# A nanobody against an IclR helix-turn-helix domain protein

The surface this nanobody covers lies on an IclR helix-turn-helix domain protein. It takes in the acidic loop at the start of the chain and neighbouring helices rich in leucine and alanine. All structures and binding effects described here come from computation, not from measurement.

Target sequence: MDDEIDPALIAILAQLWRAAQETPGRAWSLAKLSKQSGVPMSSLRRHLTALSDAALLDPANSGNADESRENAANTPTAALSEAGRELCAQLFAQAPPEIDQS

Starting nanobody: QVQLQESGGGTVQPGGSLKLSCSAAPERTSSIKRMGWFRQAPGQEREFVAGINWRSGRTYYADSVKGRFTISRDNAMNAVYLQMNSVKAEDTAVYYCAASILNLRIRTPLTYGYWGQGTQVTVSS

Here is the predicted structure of the unmutated complex.
Amino acid sequence: MDDEIDPALIAILAQLWRAAQETPGRAWSLAKLSKQSGVPMSSLRRHLTALSDAALLDPANSGNADESRENAANTPTAALSEAGRELCAQLFAQAPPEIDQS
Amino acid sequence: QVQLQESGGGTVQPGGSLKLSCSAAPERTSSIKRMGWFRQAPGQEREFVAGINWRSGRTYYADSVKGRFTISRDNAMNAVYLQMNSVKAEDTAVYYCAASILNLRIRTPLTYGYWGQGTQVTVSS
Repeated sequence: MDDEIDPALIAILAQLWRAAQETPGRAWSLAKLSKQSGVPMSSLRRHLTALSDAALLDPANSGNADESRENAANTPTAALSEAGRELCAQLFAQAPPEIDQS
Repeated sequence: QVQLQESGGGTVQPGGSLKLSCSAAPERTSSIKRMGWFRQAPGQEREFVAGINWRSGRTYYADSVKGRFTISRDNAMNAVYLQMNSVKAEDTAVYYCAASILNLRIRTPLTYGYWGQGTQVTVSS
């Protein structure tokens, strides 16, 4: 019984995982991640900081503004690191929700 | 990076007791959200034993250890403990302390980003 799971964090990871699979070379903006995950921007930014601190985000795409080439929307982006993709692949079973219960 | 150091492992007789300790480096402990104990016997995957949510203090146990093991914490010492009572031969394993800066599934090893080196517990007569 894991009643204290942070559902916002799961929702954010799910969208980062979808982005890695659908657009492998293009990080999603924080605005898109907020909308797709249903997590408000302030909460999203806190969670992205925690994911970055755990080395689960690509350092070049960790949700901070960057002087390098920005996305076309000129907004901060976030993407999974290799470690983040490994976690998500096992956490989400790589496929749309197949029931893999106990 | 969070550094974890376990201690307290050893040999114990069936029915006996043992207390494991795990300390975390103070500079990085303010971001820890959960800590837990996992164990791995030869030929098996690492399995959850007990966990504690750092902010709430709520504890979680694998069914196989409920009523026998107790996880606790000491915020002043940046430490977590596993009190093992009424131990059985099946408790023989390497016990790992783990920490996460994320509130994800507390029972899932993949959600923990920081691990100790492990300490051997052997239950033998």

Residues are numbered sequentially along each chain, without an antibody numbering scheme. The target's opening loop runs from M1 to D6, and the helical surface includes L9, I10, L13, A50, D53, A54, L87, Q90 and L91.

Every mutation is in the nanobody, and each variant is compared with the baseline, the best design up to that point. The first baseline is the starting sequence, which has no reliably modelled position on the target.

## CDR3, positions 101 to 107

How does predicted binding shift, if at all, with L104→G in CDR3?

Prediction: It shifts downward. Glycine removes a hydrophobic side chain and loosens the backbone, and either could be costly. Neither design docks reliably, however, so no particular lost contact can be blamed.

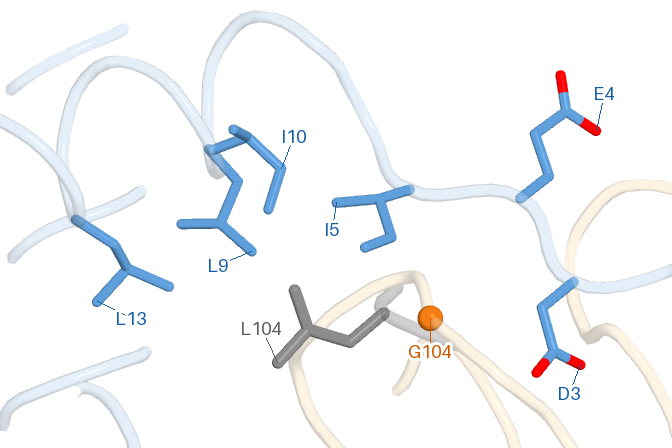
L104→G near target E4, I5, L9, I10 and L13, with the old side chain in gray, the new one in orange and target residues in blue. In every panel, a dashed line is a polar contact in that particular model; some don't hold up in repeat predictions, and the text doesn't count them.

Does L104→I improve predicted binding to the target?

Prediction: No, it makes binding worse, and the placement stays uncertain. Isoleucine is as large and oily as leucine but branches closer to the backbone. Taken with the glycine result, this suggests that leucine's shape matters here.

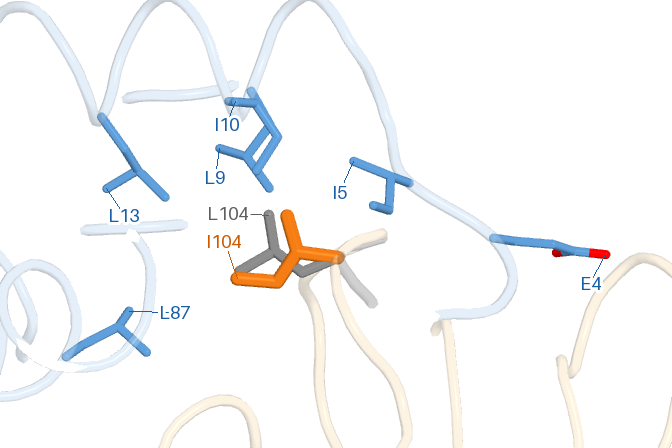
L104→I with target I5, L9, I10, L13 and L87.

Would I106→S, also in CDR3, be a step backward for this binder?

Prediction: Yes, computed binding worsens. A small hydroxyl-bearing side chain replaces a hydrophobic one, perhaps giving up surface that could be buried. There is no dependable pose in which to check that idea.

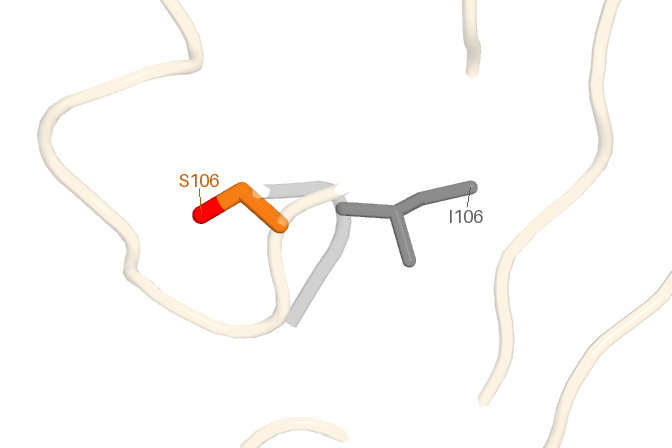
I106→S, with the old binder laid onto the new pose and no target residue near enough to draw.

Assume R107→L is introduced next door. Is binding predicted to drop?

Prediction: Yes, it is predicted to drop. Losing a positive charge could be unhelpful against an acidic target, but this is only a guess, since neither design settles into a definite position.

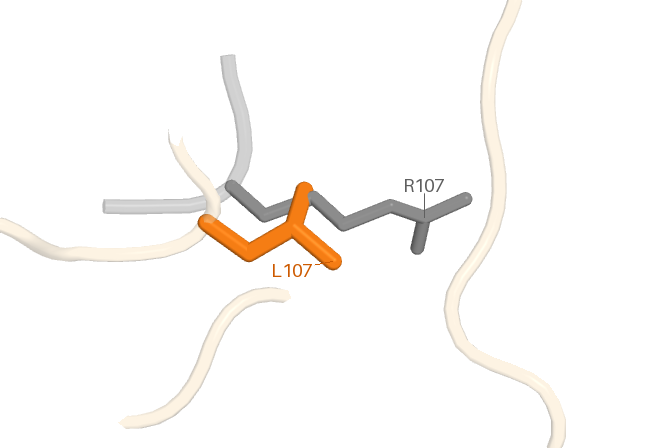
R107→L, with the old binder overlaid on the new pose and no target residue within drawing range.

Is modelled binding better after I101→Y, earlier in CDR3, or not?

Prediction: Not better; about unchanged. The larger, aromatic side chain leaves the docking as uncertain as before, so isoleucine stays.

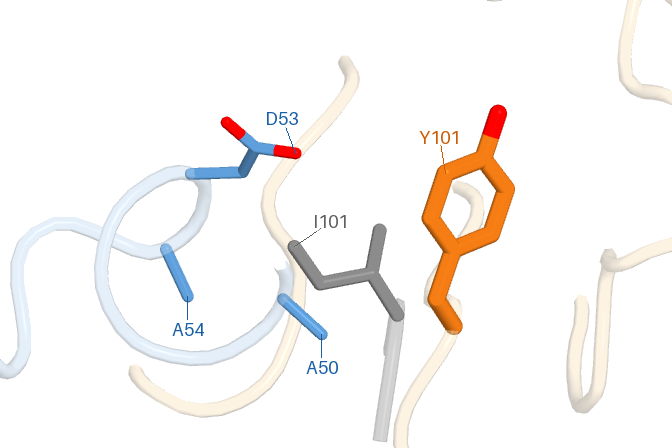
I101→Y with target A50, D53 and A54.

Which way, if any, does R105→E in CDR3 move predicted binding?

Prediction: It hardly moves. The arginine has no trustworthy placement to compare against, and the glutamate makes no consistent contact with the target. The charge reversal is not kept.

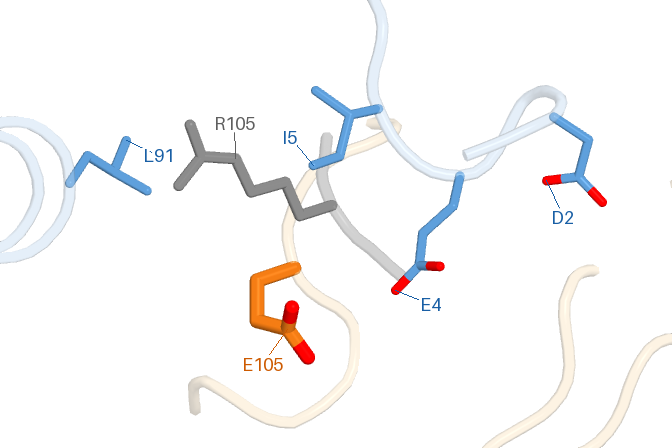
R105→E with target D2, E4, I5 and L91.

## CDR2 and the second half of CDR3

Does Y60→A in CDR2 improve computed binding?

Prediction: No, it is roughly neutral. The complex is poorly defined with or without the aromatic ring, so little can be learned about its role. The starting sequence remains the baseline.

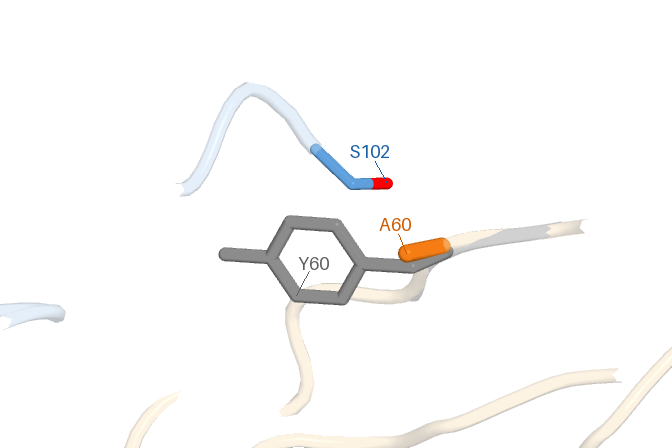
Y60→A with target S102, the old binder laid onto the new pose.

Would T108→L together with L110→P, both in CDR3, set this binder back?

Prediction: No, this is a large step forward in predicted binding. Where there was no reliable pose, the nanobody's L108 now rests against target L91, and its P110 lies against target L87 and Q90.

Leucine offers a more hydrophobic partner for a target leucine than threonine does. Proline provides a compact nonpolar ring and restricts the backbone, which may help hold the loop in shape. Neither mutation is tested alone, so the credit belongs to the pair. Both are carried into the new baseline.

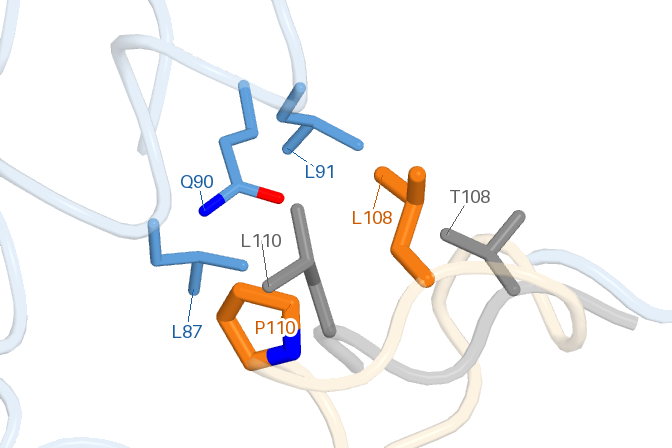
T108→L and L110→P with target L87, Q90 and L91.

Suppose L104→I and L108→I are made together. Is binding expected to fall?

Prediction: Yes, it is predicted to fall sharply. In the baseline, the nanobody's L104 nestles against target L9, I10 and L13, while its L108 meets target L91. With two isoleucines, the complex loses its defined pose.

Branching next to the backbone may spoil the fit to these hydrophobic patches or alter the loop's conformation. This variant cannot show how the damage divides between the two positions.

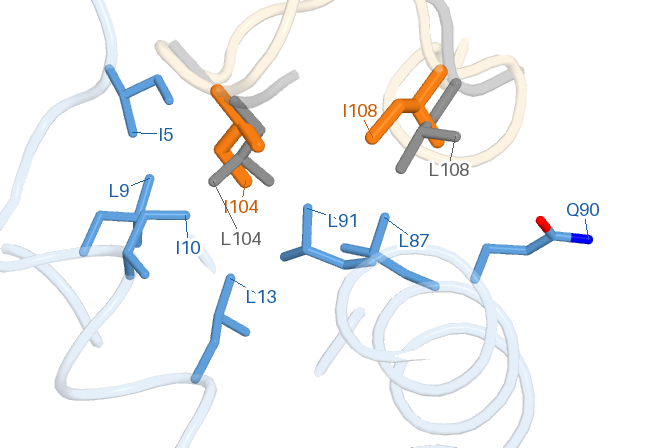
L104→I and L108→I with target L9, I10, L13, L87, Q90 and L91.

Is predicted binding better after R58→L in CDR2 combined with L104→I, or not?

Prediction: It is far worse. The nanobody's R58 forms a salt bridge with target D3 and lies against target M1 and E4. Leucine cannot make that charge pair, the L104 contact with the target's first helix is altered at the same time, and the docking again becomes unreliable.

All three variants containing L104→I fare worse, which makes it a likely contributor. The separate cost of losing R58 is unknown, and both mutations are discarded.

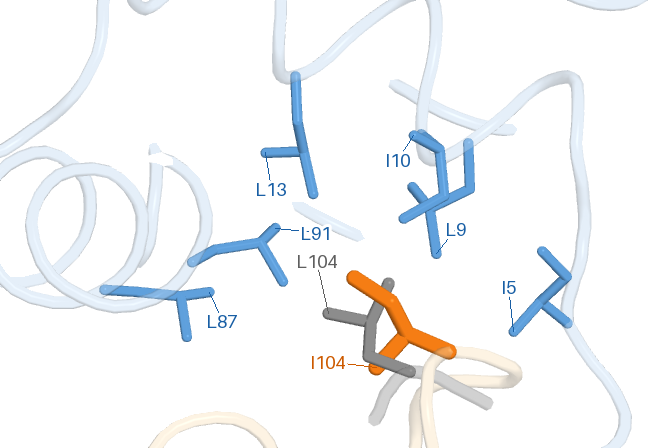
The L104→I mutation of this variant with target L9, I10, L13, L87 and L91.

## Along the length of CDR3

How does computed binding respond to I101→V?

Prediction: It shifts downward. The nanobody's I101 sits against target D53 and A54, whereas valine only grazes target A50. The neighbouring L102 also loses its contact with target A54.

Valine is one carbon smaller and probably lacks the reach to cover this patch. That reading is compatible with the neutral result for the larger tyrosine, although tyrosine was tested without a defined pose. Isoleucine stays.

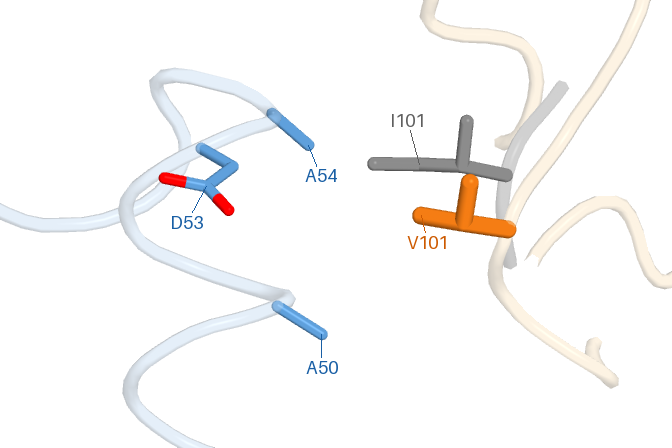
I101→V with target A50, D53 and A54.

Does T111→S improve modelled binding?

Prediction: No, it makes little difference. Threonine packs against target L87, while serine, which lacks its methyl group, only brushes it. That contact seems to contribute little, and the baseline keeps threonine.

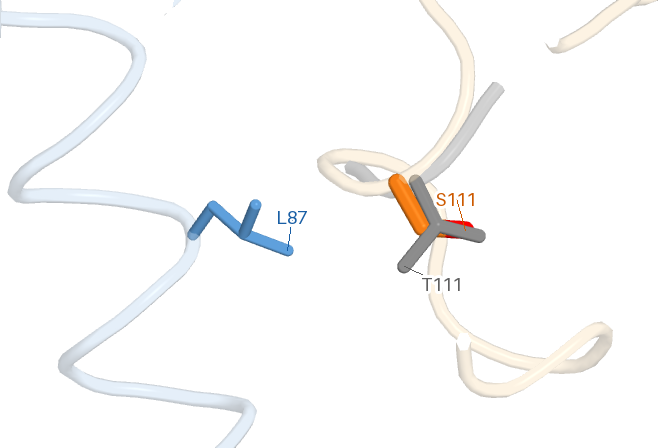
T111→S with target L87.

Would G113→Q be a step backward?

Prediction: No, a step forward, with stronger binding expected. Glycine makes no lasting contact, but glutamine reaches target A54. Elsewhere, the nanobody's R34 in CDR1 gains a hydrogen bond to the backbone of target E4, and its Y60 comes to rest on target D2.

The new side chain may extend the coverage of the patch beside the nanobody's I101, and the additional contacts suggest that the whole binder seats a little differently. Q113 joins the baseline.

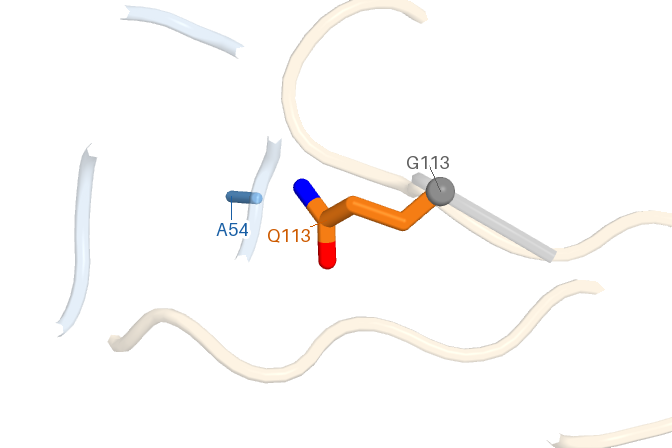
G113→Q with target A54.

Assume N103→H and P110→W are both introduced. Is binding predicted to drop?

Prediction: Yes, it is predicted to drop by a wide margin. Position 103 keeps its hydrogen bond to target D6, which runs from backbone to backbone and does not directly involve the side chain. Tryptophan at 110 still touches target Q90 but loses proline's contact with target L87.

Other parts of the interface move as well. The nanobody's L104 leaves target I10 and picks up target L87, its S56 loses a hydrogen bond to target E4, and its Y60 comes away from target D2. A bulky ring in place of proline could plausibly displace the loop, but histidine may share the blame. Neither is kept.

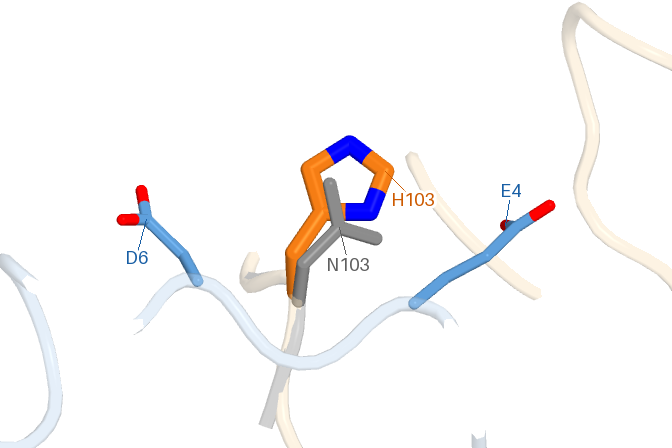
The N103→H mutation of this variant with target E4 and D6.

## CDR2 and the centre of CDR3

Is computed binding better after R55→Y in CDR2, or not?

Prediction: Not better; much the same. Neither arginine nor tyrosine makes a sustained contact with the target here. A positive charge near the acidic loop apparently adds little when it has no partner. R55 remains.

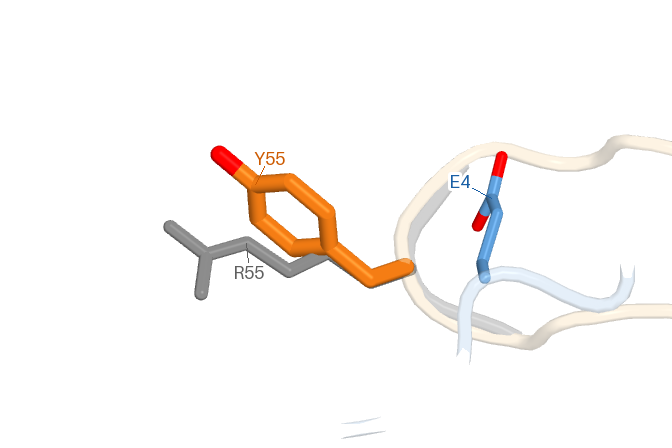
R55→Y with target E4.

How does predicted binding shift, if at all, when Y60→A is made in the current baseline?

Prediction: It stays about level. Tyrosine lies against target M1 and D2, and alanine keeps neither contact. The nanobody's N53 also loses its hydrogen bond to target E4, and its I106 loses both packing and a backbone hydrogen bond with target D2.

These losses do not explain the neutral outcome, and they show that a visible contact need not be an essential one. The baseline retains Y60.

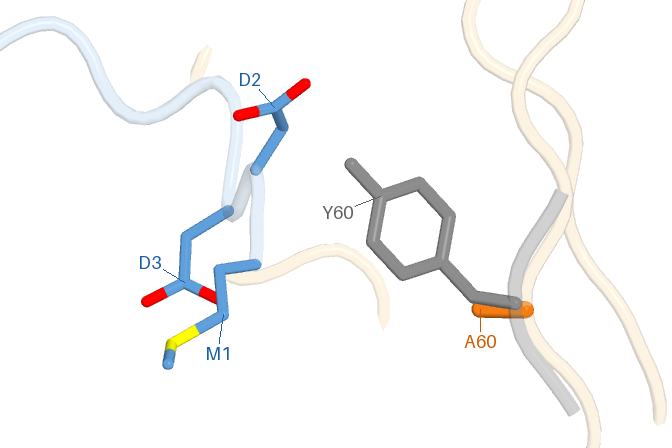
Y60→A with target M1, D2 and D3.

Does R105→N improve predicted binding to the target?

Prediction: Yes. Arginine packs against target L91, while asparagine only skims target D2, I5 and L91. The nanobody's R58 gains a contact with target E4.

Lighter contact at 105 does not itself account for the gain. A short, neutral side chain may sit more easily between the target's loop and its hydrophobic helix. The earlier neutral result with glutamate also hints that a positive charge is unnecessary here, though that baseline had no defined pose. N105 is carried forward.

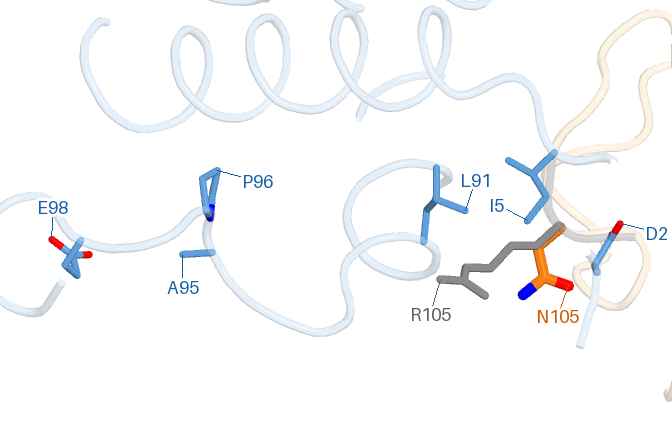
R105→N with target D2, I5, L91, A95, P96 and E98.

## The complete interface

The best design carries R105→N, T108→L, L110→P and G113→Q. It is predicted to bind far better than the starting nanobody, and its interface is modelled with confidence.

Final nanobody: QVQLQESGGGTVQPGGSLKLSCSAAPERTSSIKRMGWFRQAPGQEREFVAGINWRSGRTYYADSVKGRFTISRDNAMNAVYLQMNSVKAEDTAVYYCAASILNLNIRLPPTYQYWGQGTQVTVSS

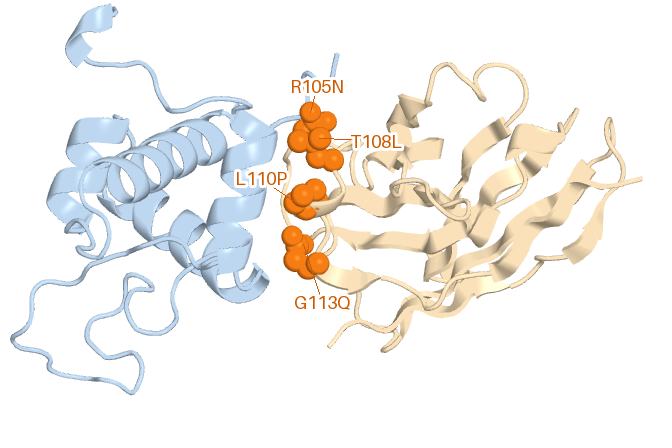
The whole final complex, with the target in pale blue, the nanobody in pale orange and the side chains that differ from the start as orange spheres.

## What this target wants from a binder

On the helices, the predictions favor well-fitted nonpolar side chains from CDR3. The nanobody's L104 covers target L9, I10 and L13. Its L108 and P110, which bring the largest predicted gain as a pair, cover target L87, Q90 and L91, with a lesser contact from T111. Its I101, L102 and Q113 gather around target A54, where enough side-chain reach appears to matter.

At the acidic loop, the modelled interface uses positive charges and hydrogen bonds. The nanobody's R34 and R58 form salt bridges with target D2 and D3, respectively, while its N53, S56 and Y60 hydrogen-bond to target E4. The backbone at nanobody positions 103 and 106 bonds to target D6 and D2. Most of these contacts are not tested individually, and Y60 can be trimmed with little predicted cost. At 105, small, neutral asparagine is favored over arginine.

The predictions argue against glycine or isoleucine at 104 and valine at 101. Serine at 106 and leucine at 107 also fare worse, though only in a design without a defined pose. Isoleucine at 108, leucine at 58, histidine at 103 and tryptophan at 110 appear only in strongly disfavored double mutants, so they call for caution even though their individual effects are unknown.